Student: An arginine on a helix of this gammaproteobacterial glutaredoxin sits ringed by nanobody side chains. I want to understand the site around it.

The target is MITEPMTMANEETLILYLRNGCGYCHYVQDAIRKLGLTVEERNIWEDPAFEEELMSVTGRRVVPVLRAIDNEGASRWIPESRDIIEYLVSHHSAD

The starting nanobody is QVQLQESGGGLVQPGGSLRLSCAASGTLIEFFDMGWYRQAPGKERELVASIDHLGNIKYAESVEGRFTISRDNVKNTLYLQMNSLKPEDTAMYYCRDEHDGSWGQGTQVTVSS

Tutor: The structures and binding changes here are all computed, not measured. Numbering runs sequentially along each chain, not by an antibody scheme. Your arginine is the target's Arg82, which forms salt bridges with Asp97 and Asp100 in the binder's CDR3 loop. The target's helices also present Tyr24 and Tyr27, a nonpolar patch of Ala31, Ile85 and Val89, and the charged Asp30, Lys34 and Glu86.

Student: The first trial is Thr27Glu/Glu30Tyr in CDR1. The threonine packs against and hydrogen-bonds to target Arg82, while the glutamate meets target Lys34. Is the pair tolerated without loss of affinity?

Tutor: No, predicted affinity falls sharply. The new glutamate forms a salt bridge with Arg82 but lacks the threonine's packing, and the tyrosine keeps a backbone hydrogen bond to Lys34. Lost packing or the missing negative charge near Lys34 could be responsible.

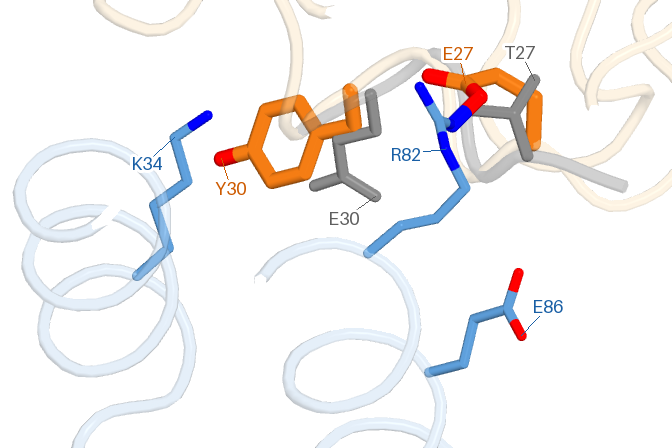
Thr27Glu/Glu30Tyr beside target Lys34, Arg82 and Glu86, with old side chains gray, new ones orange and target residues blue. Each close-up shows one of several predicted models, with close polar atoms joined by dashes; the text follows the consensus of the predictions, so the two can differ.

Student: Binder Gly26 only grazes target Arg82 and Glu86. Does Gly26Val raise, lower or preserve binding?

Tutor: It raises predicted binding, so this becomes the template, the best design so far and the base for further changes. Valine rests against Arg82, and that added surface may outweigh the hydrogen bonds to the arginine that binder Thr27 and His99 lose.

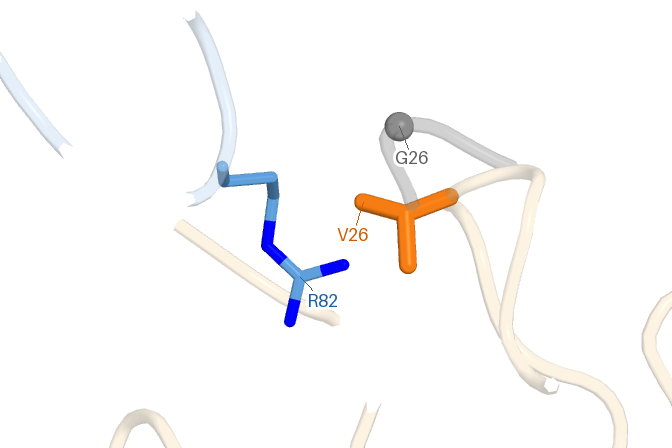
Gly26Val beside target Arg82.

Student: How would you categorise Phe31Glu/His99Met? The phenylalanine covers target Ala31, Lys34, Leu35, Ile85 and Val89, and the CDR3 histidine contacts target Tyr24, Tyr27 and Ser81.

Tutor: Strongly affinity-reducing, by prediction. The binder has no reliable placement, so its new contacts are unknown. Burying a charge against nonpolar residues is a plausible cause, although this trial cannot separate the changes.

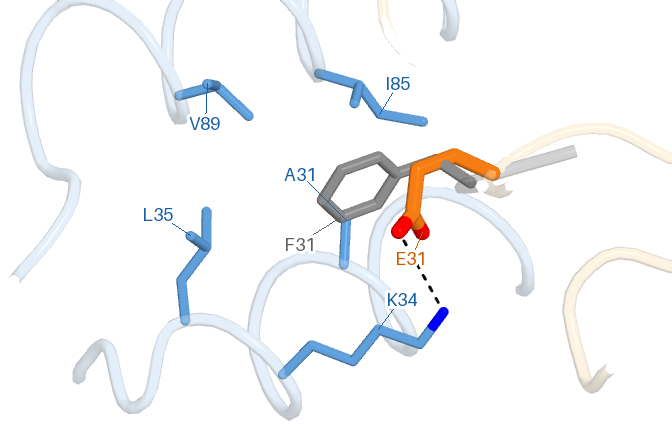
Phe31Glu with target Ala31, Lys34, Leu35, Ile85 and Val89.

Student: Is it true that His99Val alone leaves binding unaffected? The histidine lies against both of those target tyrosines and hydrogen-bonds to Ser81.

Tutor: Yes, predicted binding is essentially unaffected, and the template stays. Valine keeps the tyrosine packing and a backbone hydrogen bond to Tyr24. The Ser81 bond disappears, as does binder Asp100's salt bridge, suggesting that nonpolar packing here can offset some polar losses.

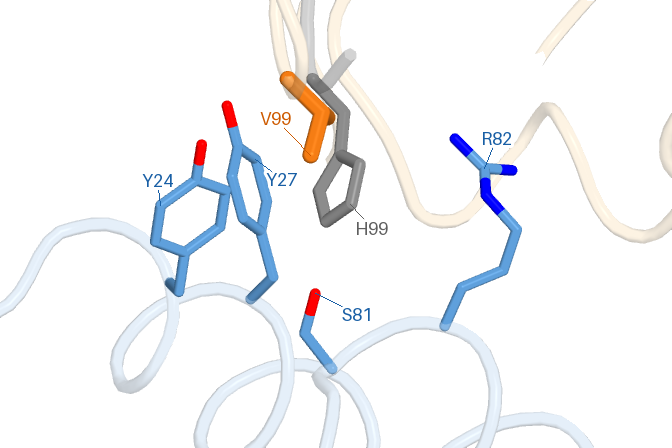
His99Val with target Tyr24, Tyr27, Ser81 and Arg82.

Student: Evaluate Phe31Tyr, which adds a hydroxyl to the ring on the target's nonpolar patch: better binder, worse or equivalent?

Tutor: A better binder in the prediction, and the new template, carrying Val26 and Tyr31. Tyrosine still covers target Ala31, Lys34, Ile85 and Val89, though no longer Leu35. No new hydrogen bond appears, so the contacts do not explain the gain.

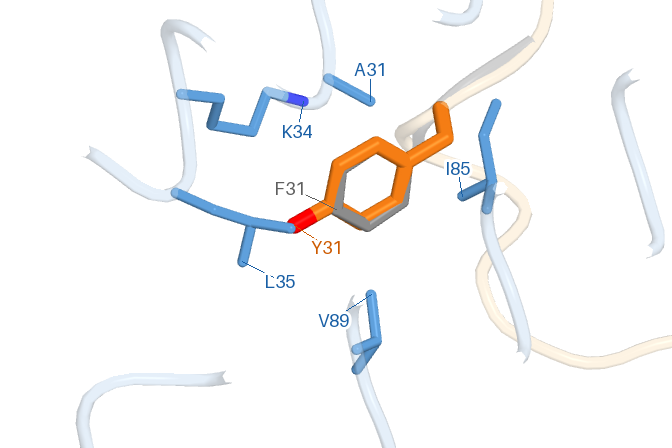
Phe31Tyr with target Ala31, Lys34, Leu35, Ile85 and Val89.

Student: Is Tyr31Met/Leu54Val tolerated? It replaces that ring on the patch and shortens a CDR2 leucine that leans on target Asp30.

Tutor: No, much of the computed affinity is lost. Methionine reaches only target Ile85, and valine hardly meets Asp30 or Lys34. Both positions give up packing, so either or both may account for the drop.

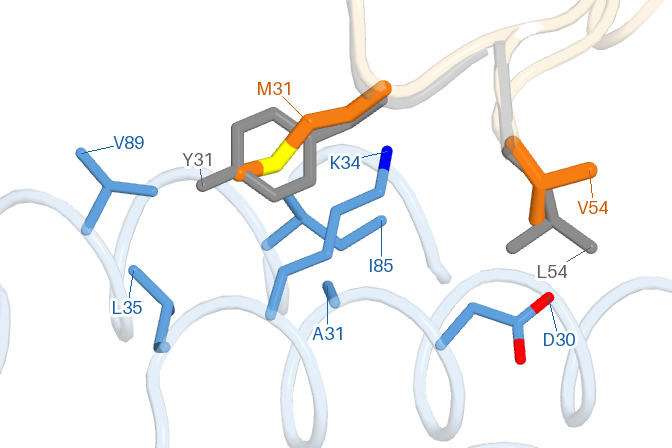
Tyr31Met/Leu54Val with target Asp30, Ala31, Lys34, Leu35, Ile85 and Val89.

Student: Binder Phe32, in CDR1, nestles among target Tyr27, Arg82 and Ile85. Does Phe32Gln raise, lower or preserve binding?

Tutor: It greatly lowers predicted binding, and the model cannot settle on a bound arrangement. A flexible polar amide is probably a poor substitute for a broad ring between a tyrosine, an arginine and an isoleucine.

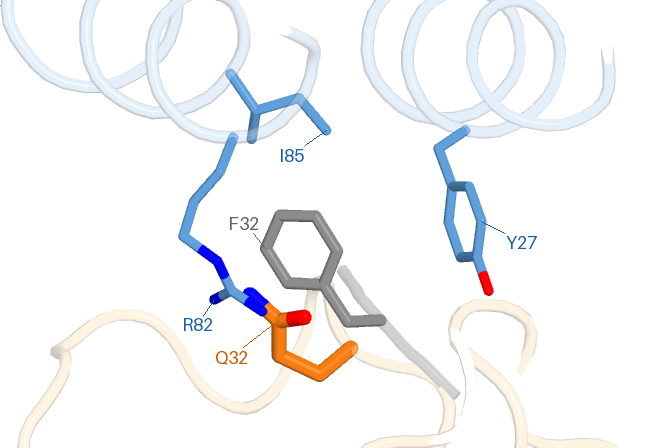
Phe32Gln laid onto the template's pose, with target Tyr27, Arg82 and Ile85.

Student: Categorise Phe32Leu/Asp97Ser. It replaces the same ring along with a CDR3 aspartate that pairs with target Arg82.

Tutor: Predicted to be severely affinity-reducing, again without a trustworthy pose. Leucine is nonpolar but smaller than phenylalanine, and serine cannot form a salt bridge. Either change could loosen the hold around Arg82.

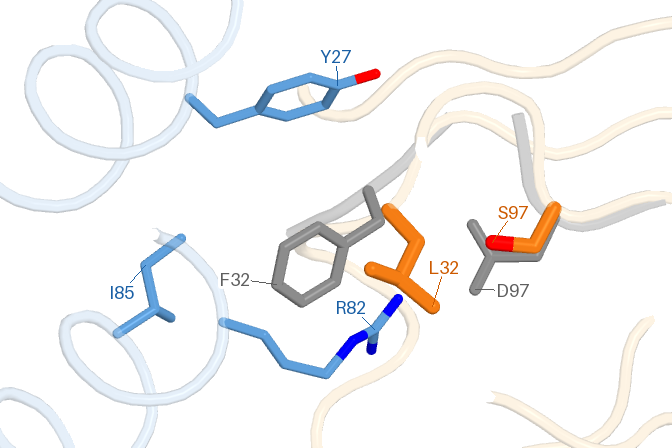
Phe32Leu/Asp97Ser laid onto the template's pose, with target Tyr27, Arg82 and Ile85.

Student: Would Tyr31Phe/Glu98Leu leave binding unaffected? The tyrosine covers the nonpolar patch, while the CDR3 glutamate only brushes target Tyr27.

Tutor: No, binding is expected to drop steeply. Phenylalanine touches the same residues as tyrosine, and leucine remains peripheral, so the contacts offer no explanation. Undoing the earlier gain presumably costs something, and the larger size of this loss suggests that Glu98Leu hurts too.

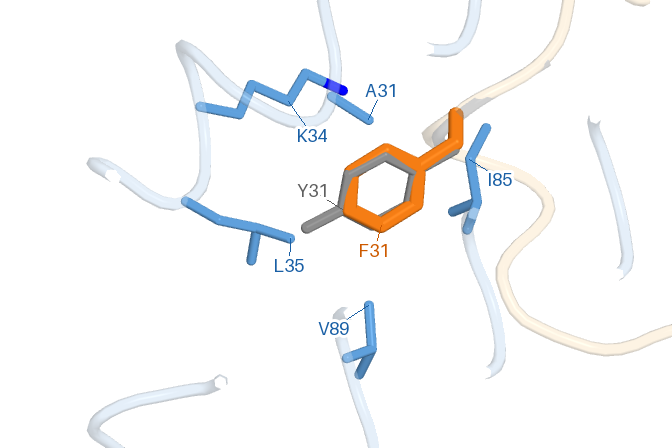
Tyr31Phe with target Ala31, Lys34, Leu35, Ile85 and Val89.

Student: Evaluate Val26Gly, which removes the valine resting on target Arg82: better, worse or equivalent?

Tutor: A worse binder, as modelled, so the template keeps valine. Glycine makes only glancing contact with target Arg82 and Glu86, which fits the idea that valine supplies useful packing in this template.

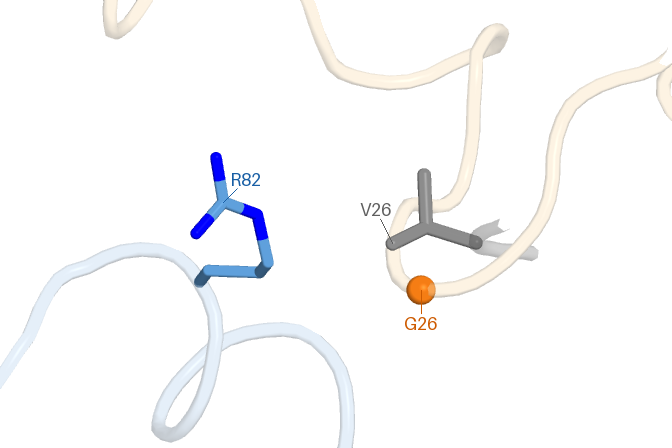
Val26Gly beside target Arg82.

Student: Is Phe32Ile/Leu54Arg tolerated? The phenylalanine sits against target Tyr27, Arg82 and Ile85, and the leucine against target Asp30.

Tutor: No, the predicted loss is large. Isoleucine scarcely reaches Tyr27 and Arg82. The new arginine forms a salt bridge with Asp30 but also approaches the target's positive Arg33. Lost packing, repulsion or both may outweigh the new pairing.

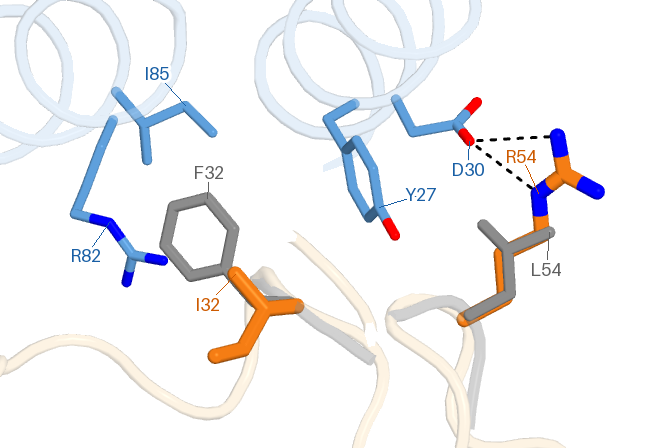
Phe32Ile/Leu54Arg with target Tyr27, Asp30, Arg82 and Ile85.

Student: Binder Leu28, in CDR1, lies along target Ile85, Glu86 and Val89. Does Leu28Phe raise, lower or preserve binding?

Tutor: It lowers computed binding. The ring keeps Glu86 and Val89 but loses Ile85. Elsewhere, binder Val2 gains contact with target Arg82 while binder Asp100 loses its salt bridge, so the extra bulk may shift how the nanobody sits.

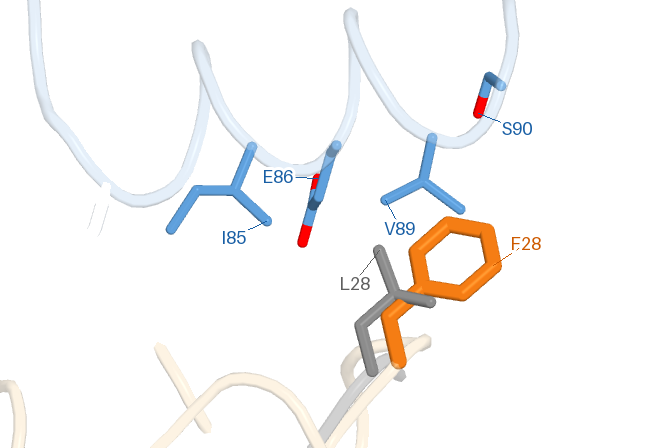
Leu28Phe with target Ile85, Glu86, Val89 and Ser90.

Student: Categorise Tyr31Glu, which replaces the ring over target Ala31, Lys34, Ile85 and Val89.

Tutor: Heavily affinity-reducing in the prediction, with no dependable structure for the complex. This time glutamate is the only change. Despite the nearby lysine, the patch appears to need a broad ring rather than a negative charge.

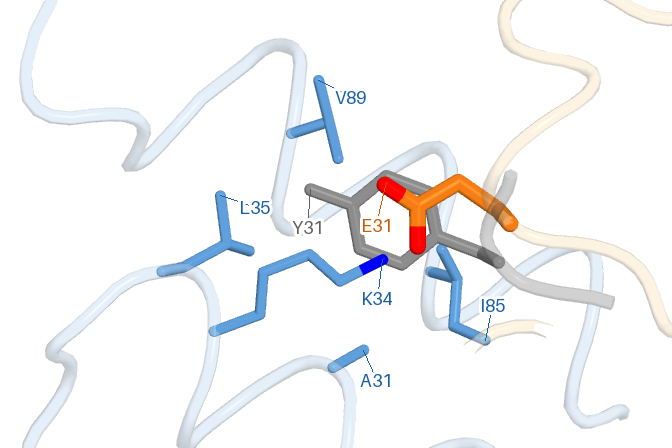
Tyr31Glu laid onto the template's pose, with target Ala31, Lys34, Leu35, Ile85 and Val89.

Student: Binder Asp100 makes a salt bridge with target Arg82. Is it true that Asp100Trp leaves binding unaffected?

Tutor: No, predicted binding drops a long way, and the binder's placement becomes uncertain. That bridge also disappears with His99Val at no clear cost, so tryptophan's bulk or the outright removal of the charge probably matters beyond the bridge itself.

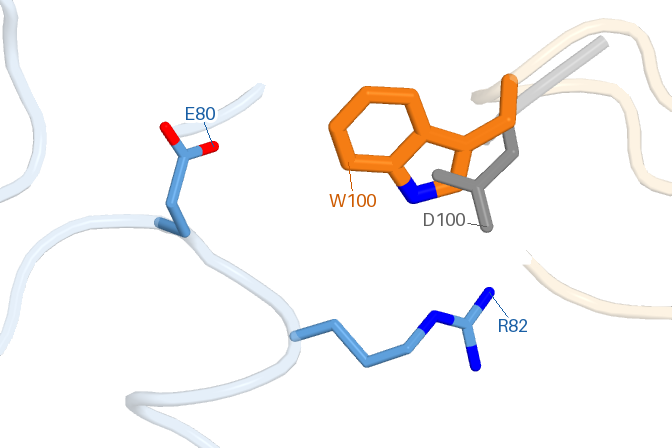
Asp100Trp laid onto the template's pose, with target Glu80 and Arg82.

Student: Evaluate His53Phe. This CDR2 histidine touches target Tyr27 and Asp30, and hydrogen-bonds to the aspartate.

Tutor: A far worse binder, by prediction. Phenylalanine still meets Asp30 and gains a backbone hydrogen bond to target Lys34, but the Asp30 bond and Tyr27 contact go. Binder Leu54 also loses its packing, and binder Asp100 its salt bridge. Histidine's ring nitrogens likely provide an anchor that a hydrocarbon ring cannot.

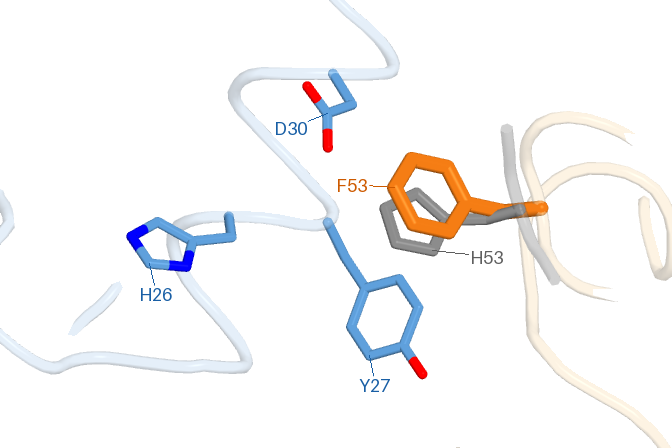
His53Phe with target His26, Tyr27 and Asp30.

Student: Binder Asp33, in CDR1, both packs against target Tyr27 and hydrogen-bonds to it. Is Asp33Thr tolerated?

Tutor: No, modelled affinity is lost. Threonine retains a hydrogen bond but not the packing. Aspartate may fit the tyrosine more closely, and its charged carboxylate may be the stronger acceptor.

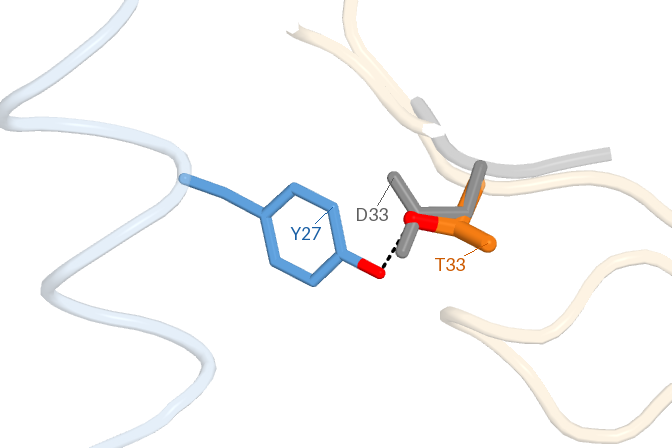
Asp33Thr beside target Tyr27.

Student: Does Phe32Leu alone raise, lower or preserve binding? This is the ring among target Tyr27, Arg82 and Ile85 again.

Tutor: It lowers predicted binding drastically, leaving no convincing pose. Leucine is therefore damaging even with binder Asp97 intact. Taken with the glutamine and isoleucine trials, this suggests a need for the ring's size and flatness as well as its nonpolar character.

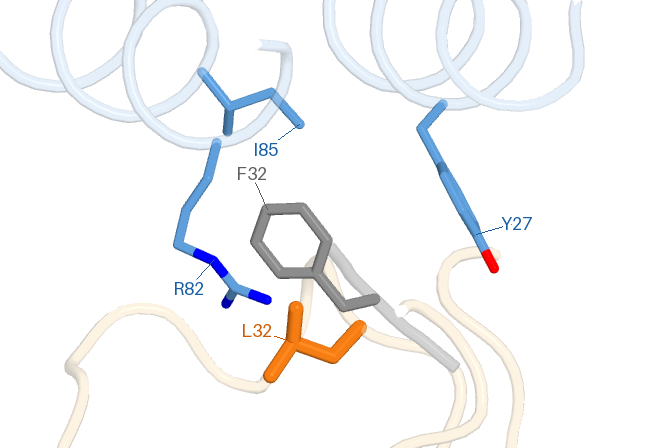
Phe32Leu laid onto the template's pose, with target Tyr27, Arg82 and Ile85.

Student: Categorise Val26Gly/His99Val. The existing valine rests on target Arg82, and the histidine contacts target Tyr24, Tyr27 and Ser81.

Tutor: Affinity-enhancing, as predicted, and it becomes the template. Binder Val99 lies against both tyrosines without histidine's hydrogen bonds. Gly26 only skims the arginine, but binder Val2 and Thr27 now pack against it, and Thr27 regains its hydrogen bond. Separately, Val26Gly is unfavorable and His99Val is neutral, though the latter comparison has phenylalanine at binder position 31. Together they may let the loops settle differently around Arg82.

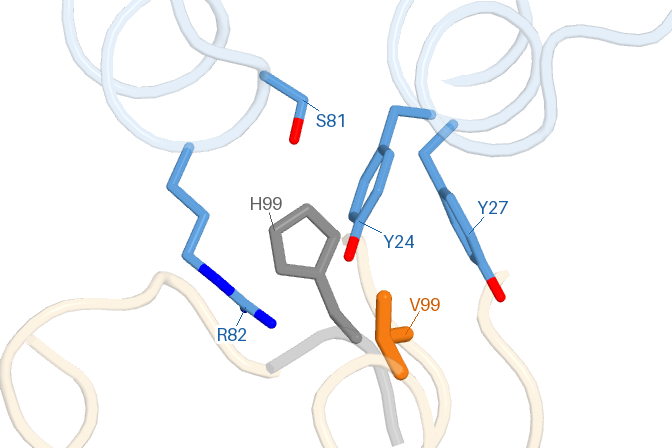
His99Val with target Tyr24, Tyr27, Ser81 and Arg82.

Student: Which design comes out best overall?

Tutor: That one, with a confidently modelled interface and far better predicted binding than the start. Position 26 is glycine again, so the net change is Phe31Tyr/His99Val.

Its sequence is QVQLQESGGGLVQPGGSLRLSCAASGTLIEYFDMGWYRQAPGKERELVASIDHLGNIKYAESVEGRFTISRDNVKNTLYLQMNSLKPEDTAMYYCRDEVDGSWGQGTQVTVSS

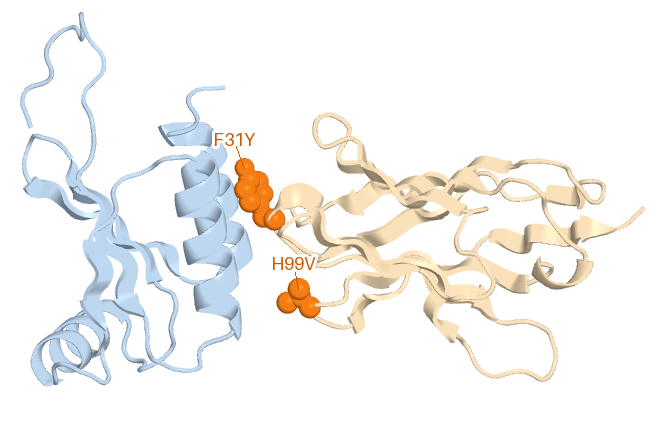
The whole final complex, with the target pale blue, the binder pale orange and the Phe31Tyr/His99Val side chains as orange spheres.

Student: What does this target want from a binder?

Tutor: The predictions favor two aromatic rings in CDR1: tyrosine at 31 over the target's nonpolar patch, and phenylalanine at 32 among target Tyr27, Arg82 and Ile85. Leucine at 28 extends that packing. Around target Arg82, they favor aspartates at binder positions 97 and 100 plus close packing, which Val2 and Thr27 supply when Gly26 is paired with Val99. That valine at 99 also covers target Tyr24 and Tyr27. On the polar side, binder His53 hydrogen-bonds to target Asp30, and binder Asp33 to target Tyr27.

They disfavor a negative charge at binder position 31, loss of the ring at 32, bulky aromatics at 28 or 100, phenylalanine at 53 and threonine at 33. Keeping binder Thr27, Glu30, Leu54, Asp97 and Glu98 is prudent, although the evidence for each comes only from paired changes.